# Nanobody variants against the UPF0125 protein Nit79A3_2371

Target, Nit79A3_2371 from an unclassified Nitrosomonas (possibly one domain of the protein): MTVFFQVEIVYALPHIQILEKLDVSAGCTVEQAIRRSGILDRFPEIDLIKNQLGIFGKFAQPGTHLQPNDRIEIYRPLIIDPKETRRIRAKKSLHLESRR

Starting nanobody: EVQLVESGGGVVQPGGSLRLSCAASGFTLSTHTMYWYRQAAGIERELIASISADGSPEYADSVKGRFTISRDNSENTMYLQMNSLRAEDTGLYYCVKKGFYIVIEAYYPDVWGQGTLVTVSS

Computed backbone of the complex, before any changes:
Amino acid sequence: MTVFFQVEIVYALPHIQILEKLDVSAGCTVEQAIRRSGILDRFPEIDLIKNQLGIFGKFAQPGTHLQPNDRIEIYRPLIIDPKETRRIRAKKSLHLESRR
Amino acid sequence: EVQLVESGGGVVQPGGSLRLSCAASGFTLSTHTMYWYRQAAGIERELIASISADGSPEYADSVKGRFTISRDNSENTMYLQMNSLRAEDTGLYYCVKKGFYIVIEAYYPDVWGQGTLVTVSS
């Protein structure tokens, strides 16, 4: 029996967090969920080599197997200055679903 | 904005085939995992198929080998090809885009189409 379970992916930006729901099946890894979700296409600045990953605030490897209700976290690069923060916030509008 | 419109349901004999369509607007379908659910009378909604952004499909055991999910990115449309239909496949079929949050600003709930009825008559 294929059993689907829900996980969440969080992409943390300096002023906002994007949290997306995803249903996956047993054996799905952190990297697979991120790639399958489409978040890399919507936020092309994410680079799984550069961005560190976590589950519930603890660092996780891309090959870590997911469990139901896991929250995958994609941590952002170090912020250099406040104007860059405003620019990153404006770029979240490339996420076609950023509206009320 | 975000809308999903299903079509292609109908009445078919056991062993027959139907192809459902889900036309998406207000977002790019290929940058999201998309889902087909069905609901038979008196039963909870069942996730039966998904297609990941990279095009990889997954299926519930009840439909494996009989149903094929696909999409046409140029038409922003997802499909469900249903072959070897059985009486137990009768129900309302929905395409679904899962919800998301922009924390502090907004919550965007799951978006469901209106459903398309599939009847497999004995």

The site spans the target's N-terminal residues, a strand around Q17 to D23, and helical residues including R36, D41 and R42. The binder's CDR3 pairs with the strand, CDR1 and CDR2 reach the helical region, and framework residues meet target D23 and the N-terminus. All structures and binding outcomes here are computed, not measured. Numbering is sequential along each chain rather than by an antibody scheme, and residues belong to the binder unless marked as the target's.

Candidate 1. Q: T33 rests against target L22 and hydrogen-bonds to the backbone of target R36, a residue that S52 also touches. What do T33A and S52D do together? A: Predicted affinity decreases, and the starting design stays. The model gives no reliable binding arrangement, so contacts cannot explain the loss, and neither change can be blamed alone.

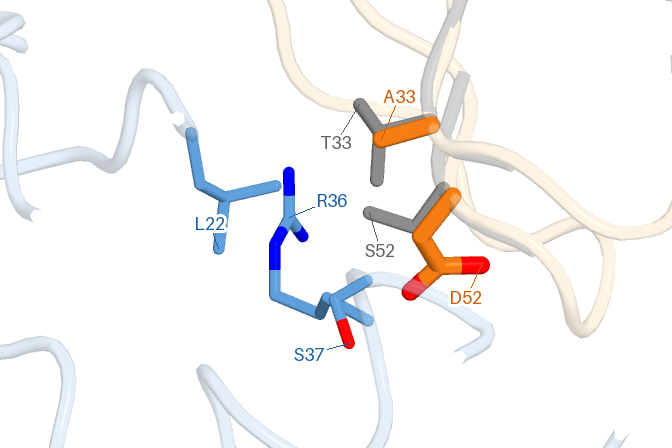
T33A and S52D near target L22, R36 and S37, with old side chains gray, new ones orange and target residues blue. Throughout, dashed lines are the polar contacts of just the one model drawn; the text goes by what most predictions agree on, which may be fewer bonds.

Candidate 2. Q: K98 in CDR3 lies against target K21 and forms a salt bridge with target D23. How does K98S fare? A: It is expected to reduce affinity and is dropped. Its placement on the target is uncertain, but a short, neutral serine cannot replace the salt bridge, which may account for the loss.

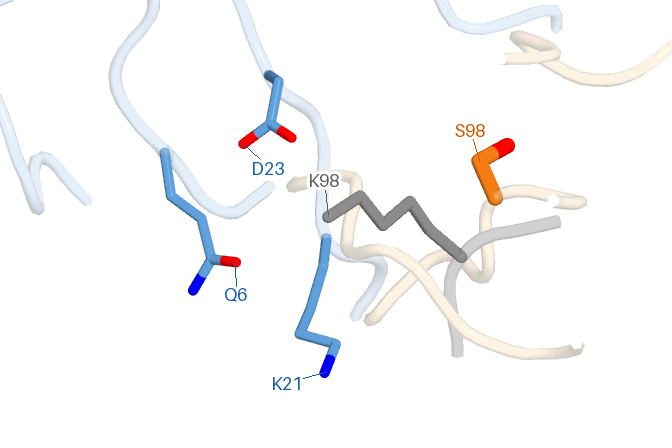
K98S, laid onto the earlier design's pose, with target Q6, K21 and D23.

Candidate 3. Q: S52 contacts target R36, while Y107 in CDR3 only grazes target K21. What follows from S52Y with Y107D? A: Predicted affinity is about the same, and neither change is kept. Y52 still contacts target R36, D107 has no stable partner, and F100 loses contact with target H95. The ring seems to offer little over serine, though the two changes could offset each other.

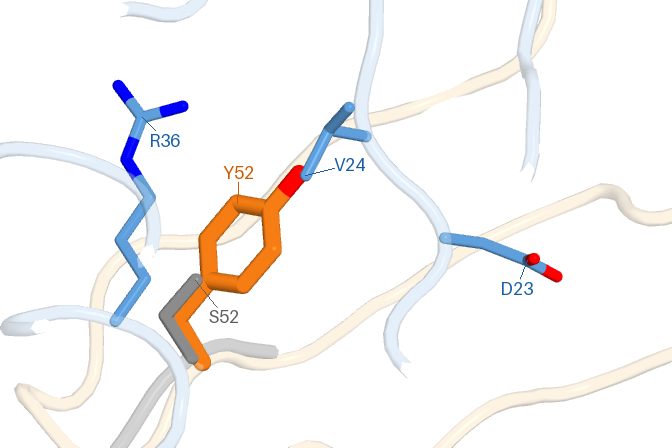
S52Y with target D23, V24 and R36.

Candidate 4. Q: D54 in CDR2 lightly touches target R36. What is the effect of D54S? A: The modelled interaction is essentially unchanged, so D54 stays. S54 makes no lasting contact, but S50 and the S56 backbone gain hydrogen bonds to target R36, and E58 settles against it. F100 parts from target H95. These gains and losses may roughly cancel.

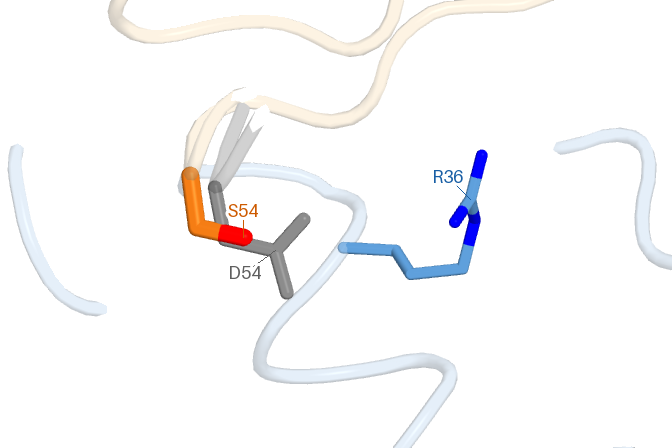
D54S beside target R36.

Candidate 5. Q: S52 in CDR2 sits against target R36. What happens with S52G? A: Predicted affinity increases greatly, making this the best design so far. G52 hardly touches target R36, but S50 and the S56 backbone now hydrogen-bond to that arginine and D54 lies against it, while F100 loses target H95. Removing the side chain probably gives the loop room or flexibility to fit around the arginine. Candidate 4 gains similar bonds without benefit, so those bonds alone are unlikely to be the explanation.

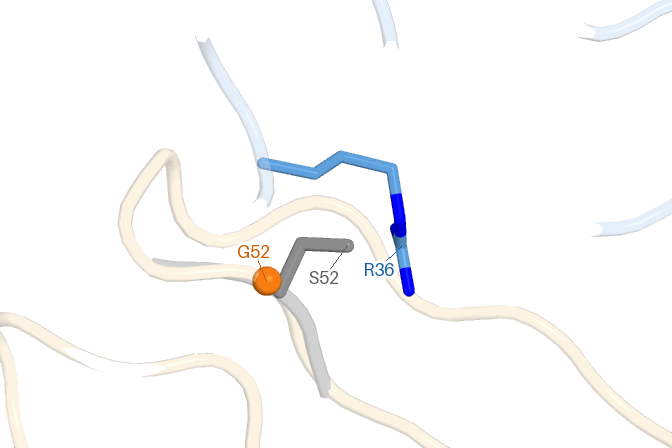
S52G beside target R36.

Candidate 6. Q: T33 touches target L22 and bonds to the target R36 backbone. E58 now contacts target F4 and R36, hydrogen-bonds to target S25 and forms a salt bridge with the arginine. How do T33A and E58D fare? A: The modelled interaction gets stronger, and both changes join S52G. A33 only brushes target L22, R36 and S37, while D58 keeps its contacts with target F4 and S25 but leaves the arginine. Shorter side chains may ease crowding, although the contacts show no clear gain and neither change can be credited alone.

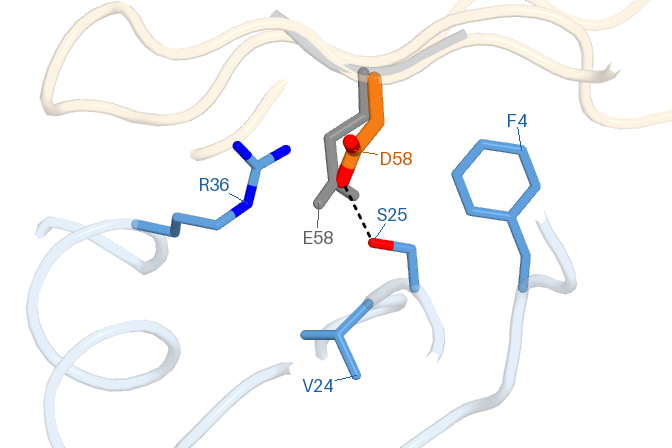
E58D with target F4, V24, S25 and R36.

Candidate 7. Q: In the best design so far, D54 rests against target R35 and R36. What does D54E do? A: The predicted effect is neutral, and D54 is retained. The longer glutamate forms a salt bridge with target R36 but no longer contacts target R35, and S56 loses a hydrogen bond to target R36. One polar interaction appears to replace another.

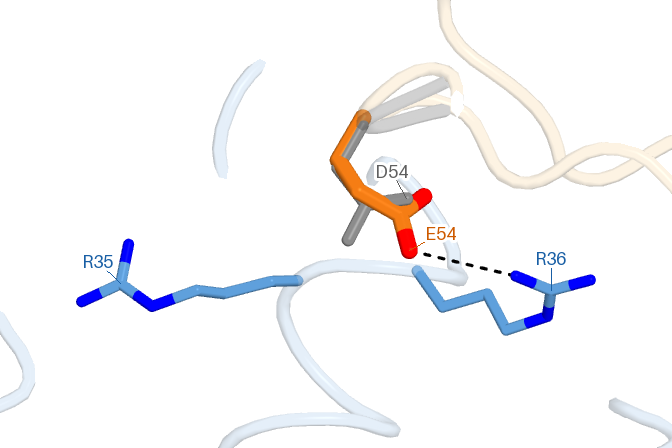
D54E with target R35 and R36.

Candidate 8. Q: Y59 in CDR2 makes only glancing contact with target T2 and F4. How does Y59D compare? A: Expected affinity holds about level, and the change is not adopted. D59 skims the same residues, suggesting that this position at the edge of the interface contributes little with either a ring or a charge.

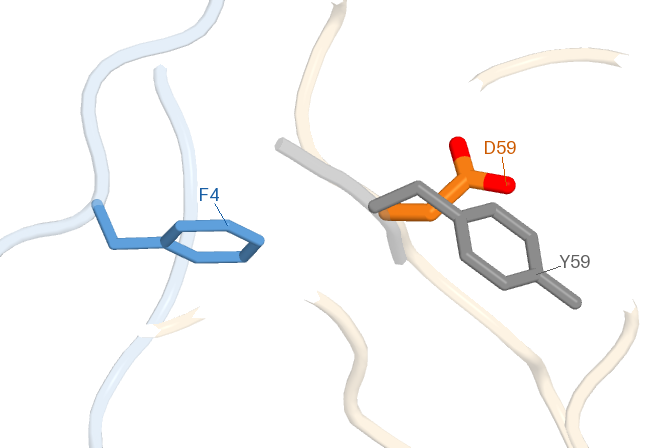
Y59D near target F4.

Candidate 9. Q: V103 in CDR3 leans on target Q17, and their backbones share a hydrogen bond. What comes of V103S? A: The predicted effect is strongly positive, and S103 is carried forward. The backbone pairing survives, and the serine side chain adds a hydrogen bond to the target Q17 backbone. A small hydroxyl probably suits this strand edge because it can satisfy a polar group that valine cannot.

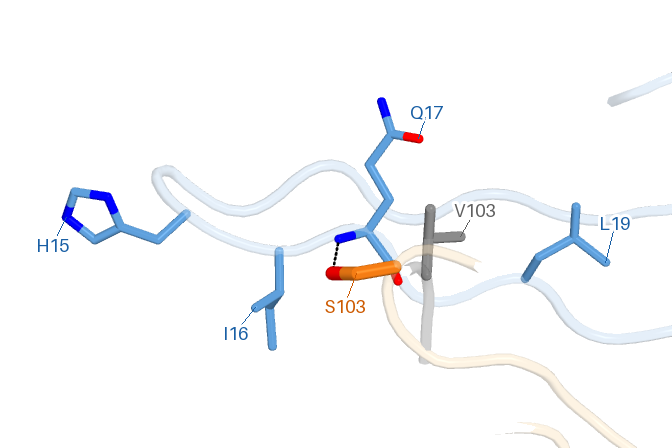
V103S with target H15, I16, Q17 and L19.

Candidate 10. Q: A53 in CDR2 pairs backbone to backbone with target R36. What does A53K do? A: Predicted affinity decreases sharply, so A53 stays. K53 keeps the backbone bond, reaches target G38 and forms a salt bridge with target D41, while K98 gains a hydrogen bond to target Q6. However, T31 loses its packing against target D41 and R42, and D54 leaves target R35. The long side chain seems to disturb its neighbours more than the new salt bridge can repay.

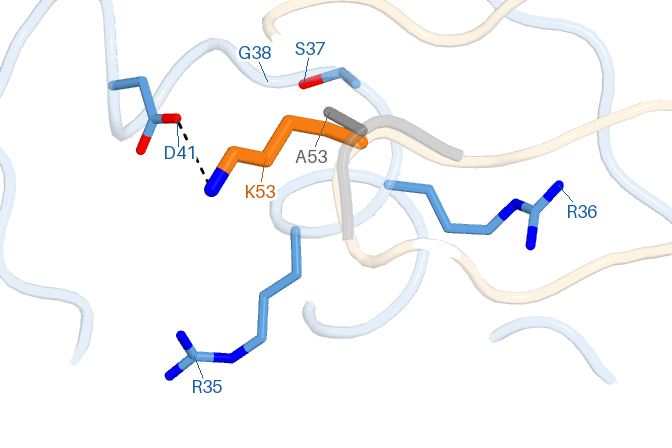
A53K with target R35, R36, G38 and D41, the old binder laid onto the new pose.

Candidate 11. Q: Y35 lies against target D23 and hydrogen-bonds to its backbone, and D54 contacts target R35 and R36. What is the result of Y35M with D54L? A: The modelled interaction gets much weaker, and both changes are discarded. No dependable pose emerges. Methionine lacks tyrosine's hydroxyl, and leucine puts a nonpolar group beside two arginines. Earlier tolerance at position 54 casts suspicion on Y35M, but this pair cannot separate the causes.

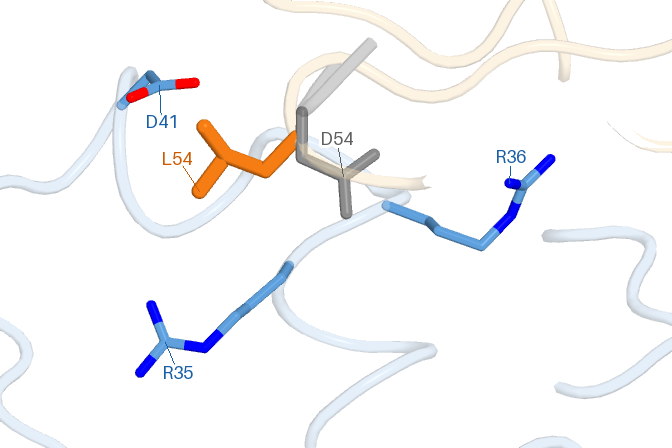
D54L, laid onto the earlier design's pose, with target R35, R36 and D41.

Candidate 12. Q: I104 in CDR3 has no consistent contact with the target. How does I104S fare? A: There is no clear shift in predicted affinity, and I104 remains. S104 just brushes target I16, so neither side chain appears to carry much of the interface.

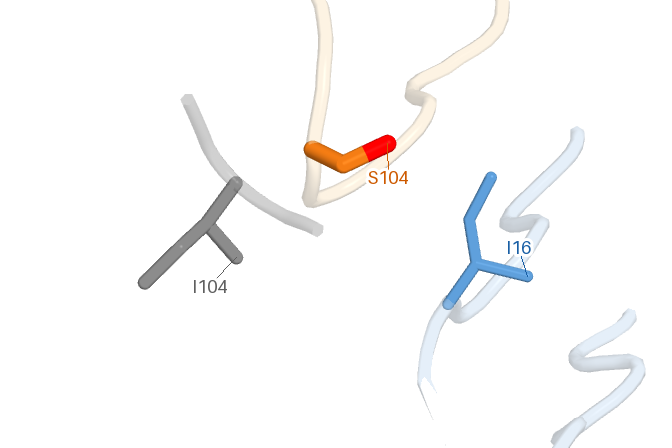
I104S near target I16, the old binder laid onto the new pose.

Candidate 13. Q: G52 makes only faint contact with target R36. What happens with G52S in the best design so far? A: The change is expected to reduce affinity greatly, so glycine stays. Serine again presses against target R36, while D54 loses target R35 and R36, and S56 loses a hydrogen bond to the latter. This supports the idea that a side chain here keeps the rest of CDR2 from fitting closely.

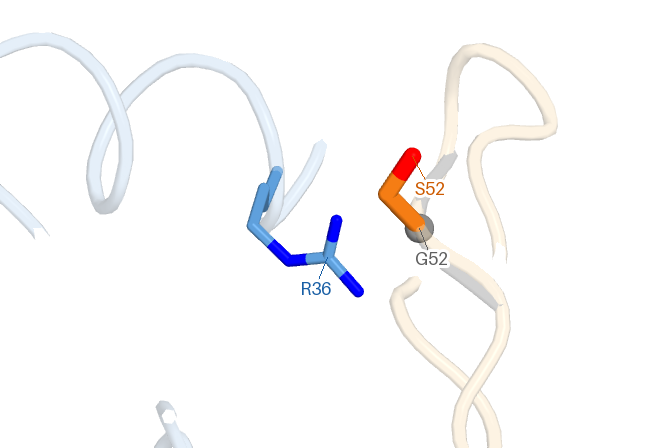
G52S beside target R36, the old binder laid onto the new pose.

Candidate 14. Q: A53 holds target R36 through a bond between their backbones. What is the effect of A53H? A: The predicted effect is negative, and alanine is kept. H53 preserves the bond and contacts target G38 and D41, but T31 loses target D41, and D54 loses target R35 and R36. The ring probably makes its contacts at its neighbours' expense.

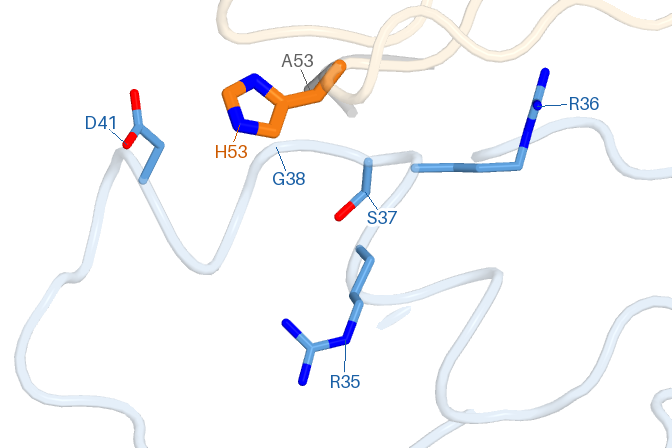
A53H with target R35, R36, S37, G38 and D41.

Candidate 15. Q: Starting from the same backbone bond between A53 and target R36, what does A53W do? A: Predicted affinity decreases by a wide margin, and the change is set aside. W53 retains the bond and lies against target G38 and D41, and K98 gains a hydrogen bond to target Q6. As with lysine, packing is lost between T31 and target D41 and R42, and between D54 and target R35. Similar losses with such different chemistry point to bulk as the likely cause.

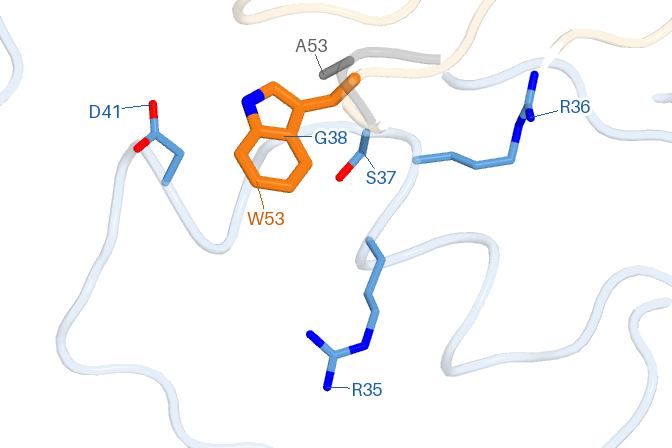
A53W with target R35, R36, G38 and D41, the old binder laid onto the new pose.

Candidate 16. Q: A53 meets target R36 through its main chain. How does A53G compare? A: The modelled interaction is about as strong as before, and A53 stays. G53 makes the same backbone bond, suggesting that the methyl group is dispensable and that either small residue fits.

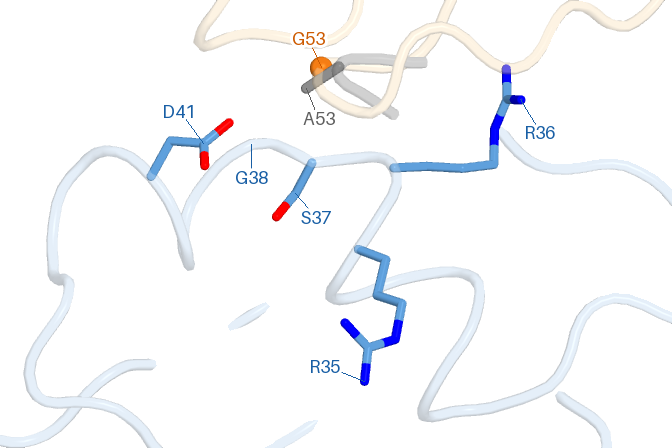
A53G with target R35, R36, S37, G38 and D41.

Candidate 17. Q: In CDR1, T31 contacts target D41 and R42, bonding to the latter through its own backbone, while A33 grazes target L22, R36 and S37. What do T31R and A33Q do together? A: Predicted affinity stays roughly the same, and neither is kept. R31 holds on to target R42 but loses target D41. Q33 contacts target L22 and R36 and hydrogen-bonds to that arginine and the target D23 backbone, while K98 loses its packing against target K21. The gains and losses may balance, but the separate effects are unknown.

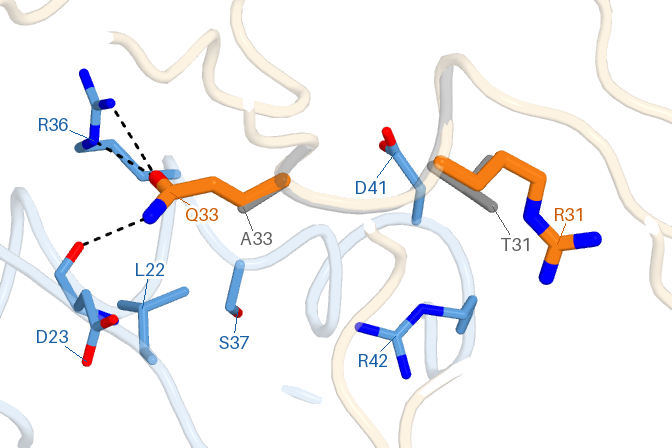
T31R and A33Q with target L22, D23, R36, S37, D41 and R42.

The best design overall is candidate 9, which carries T33A, S52G, E58D and V103S and has much higher predicted affinity than the start.

Final sequence: EVQLVESGGGVVQPGGSLRLSCAASGFTLSTHAMYWYRQAAGIERELIASIGADGSPDYADSVKGRFTISRDNSENTMYLQMNSLRAEDTGLYYCVKKGFYISIEAYYPDVWGQGTLVTVSS

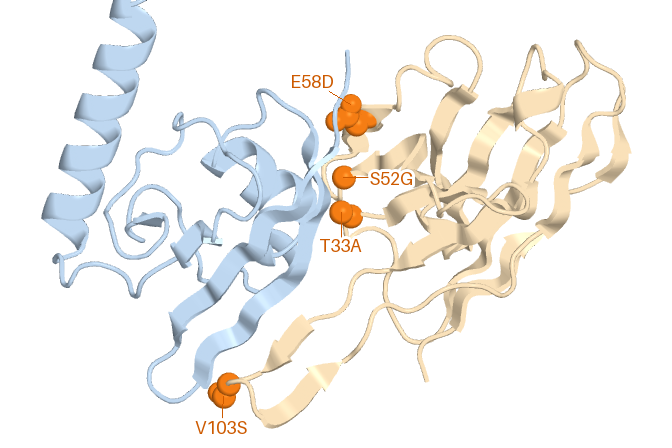
The whole final complex, with the target pale blue, the binder pale orange and side chains that differ from the start as orange spheres.

Along the target's strand, the predictions favor backbone pairing from Y101 and S103 to target L19 and Q17, with a small hydroxyl side chain at 103. They also favor keeping the positive K98 opposite target D23, and probably the aromatic hydrogen-bond donor Y35. Other modelled contacts, untested here, include Y37 with target D23, D110 with target K21, L47 with target F4, and D61 and K64 with target T2.

Around target R36, the predictions favor small residues: glycine at 52, alanine or glycine at 53, and alanine at 33 together with aspartate at 58. This appears to let the polar S50, D54 and S56 surround the arginine while T31 and H32 meet target R42. Positions 59 and 104 tolerate the changes tried, as does 54 with serine or glutamate. The changes to avoid are a side chain at 52, bulk at 53 even when it adds a salt bridge, and removal of the groups that hold target D23.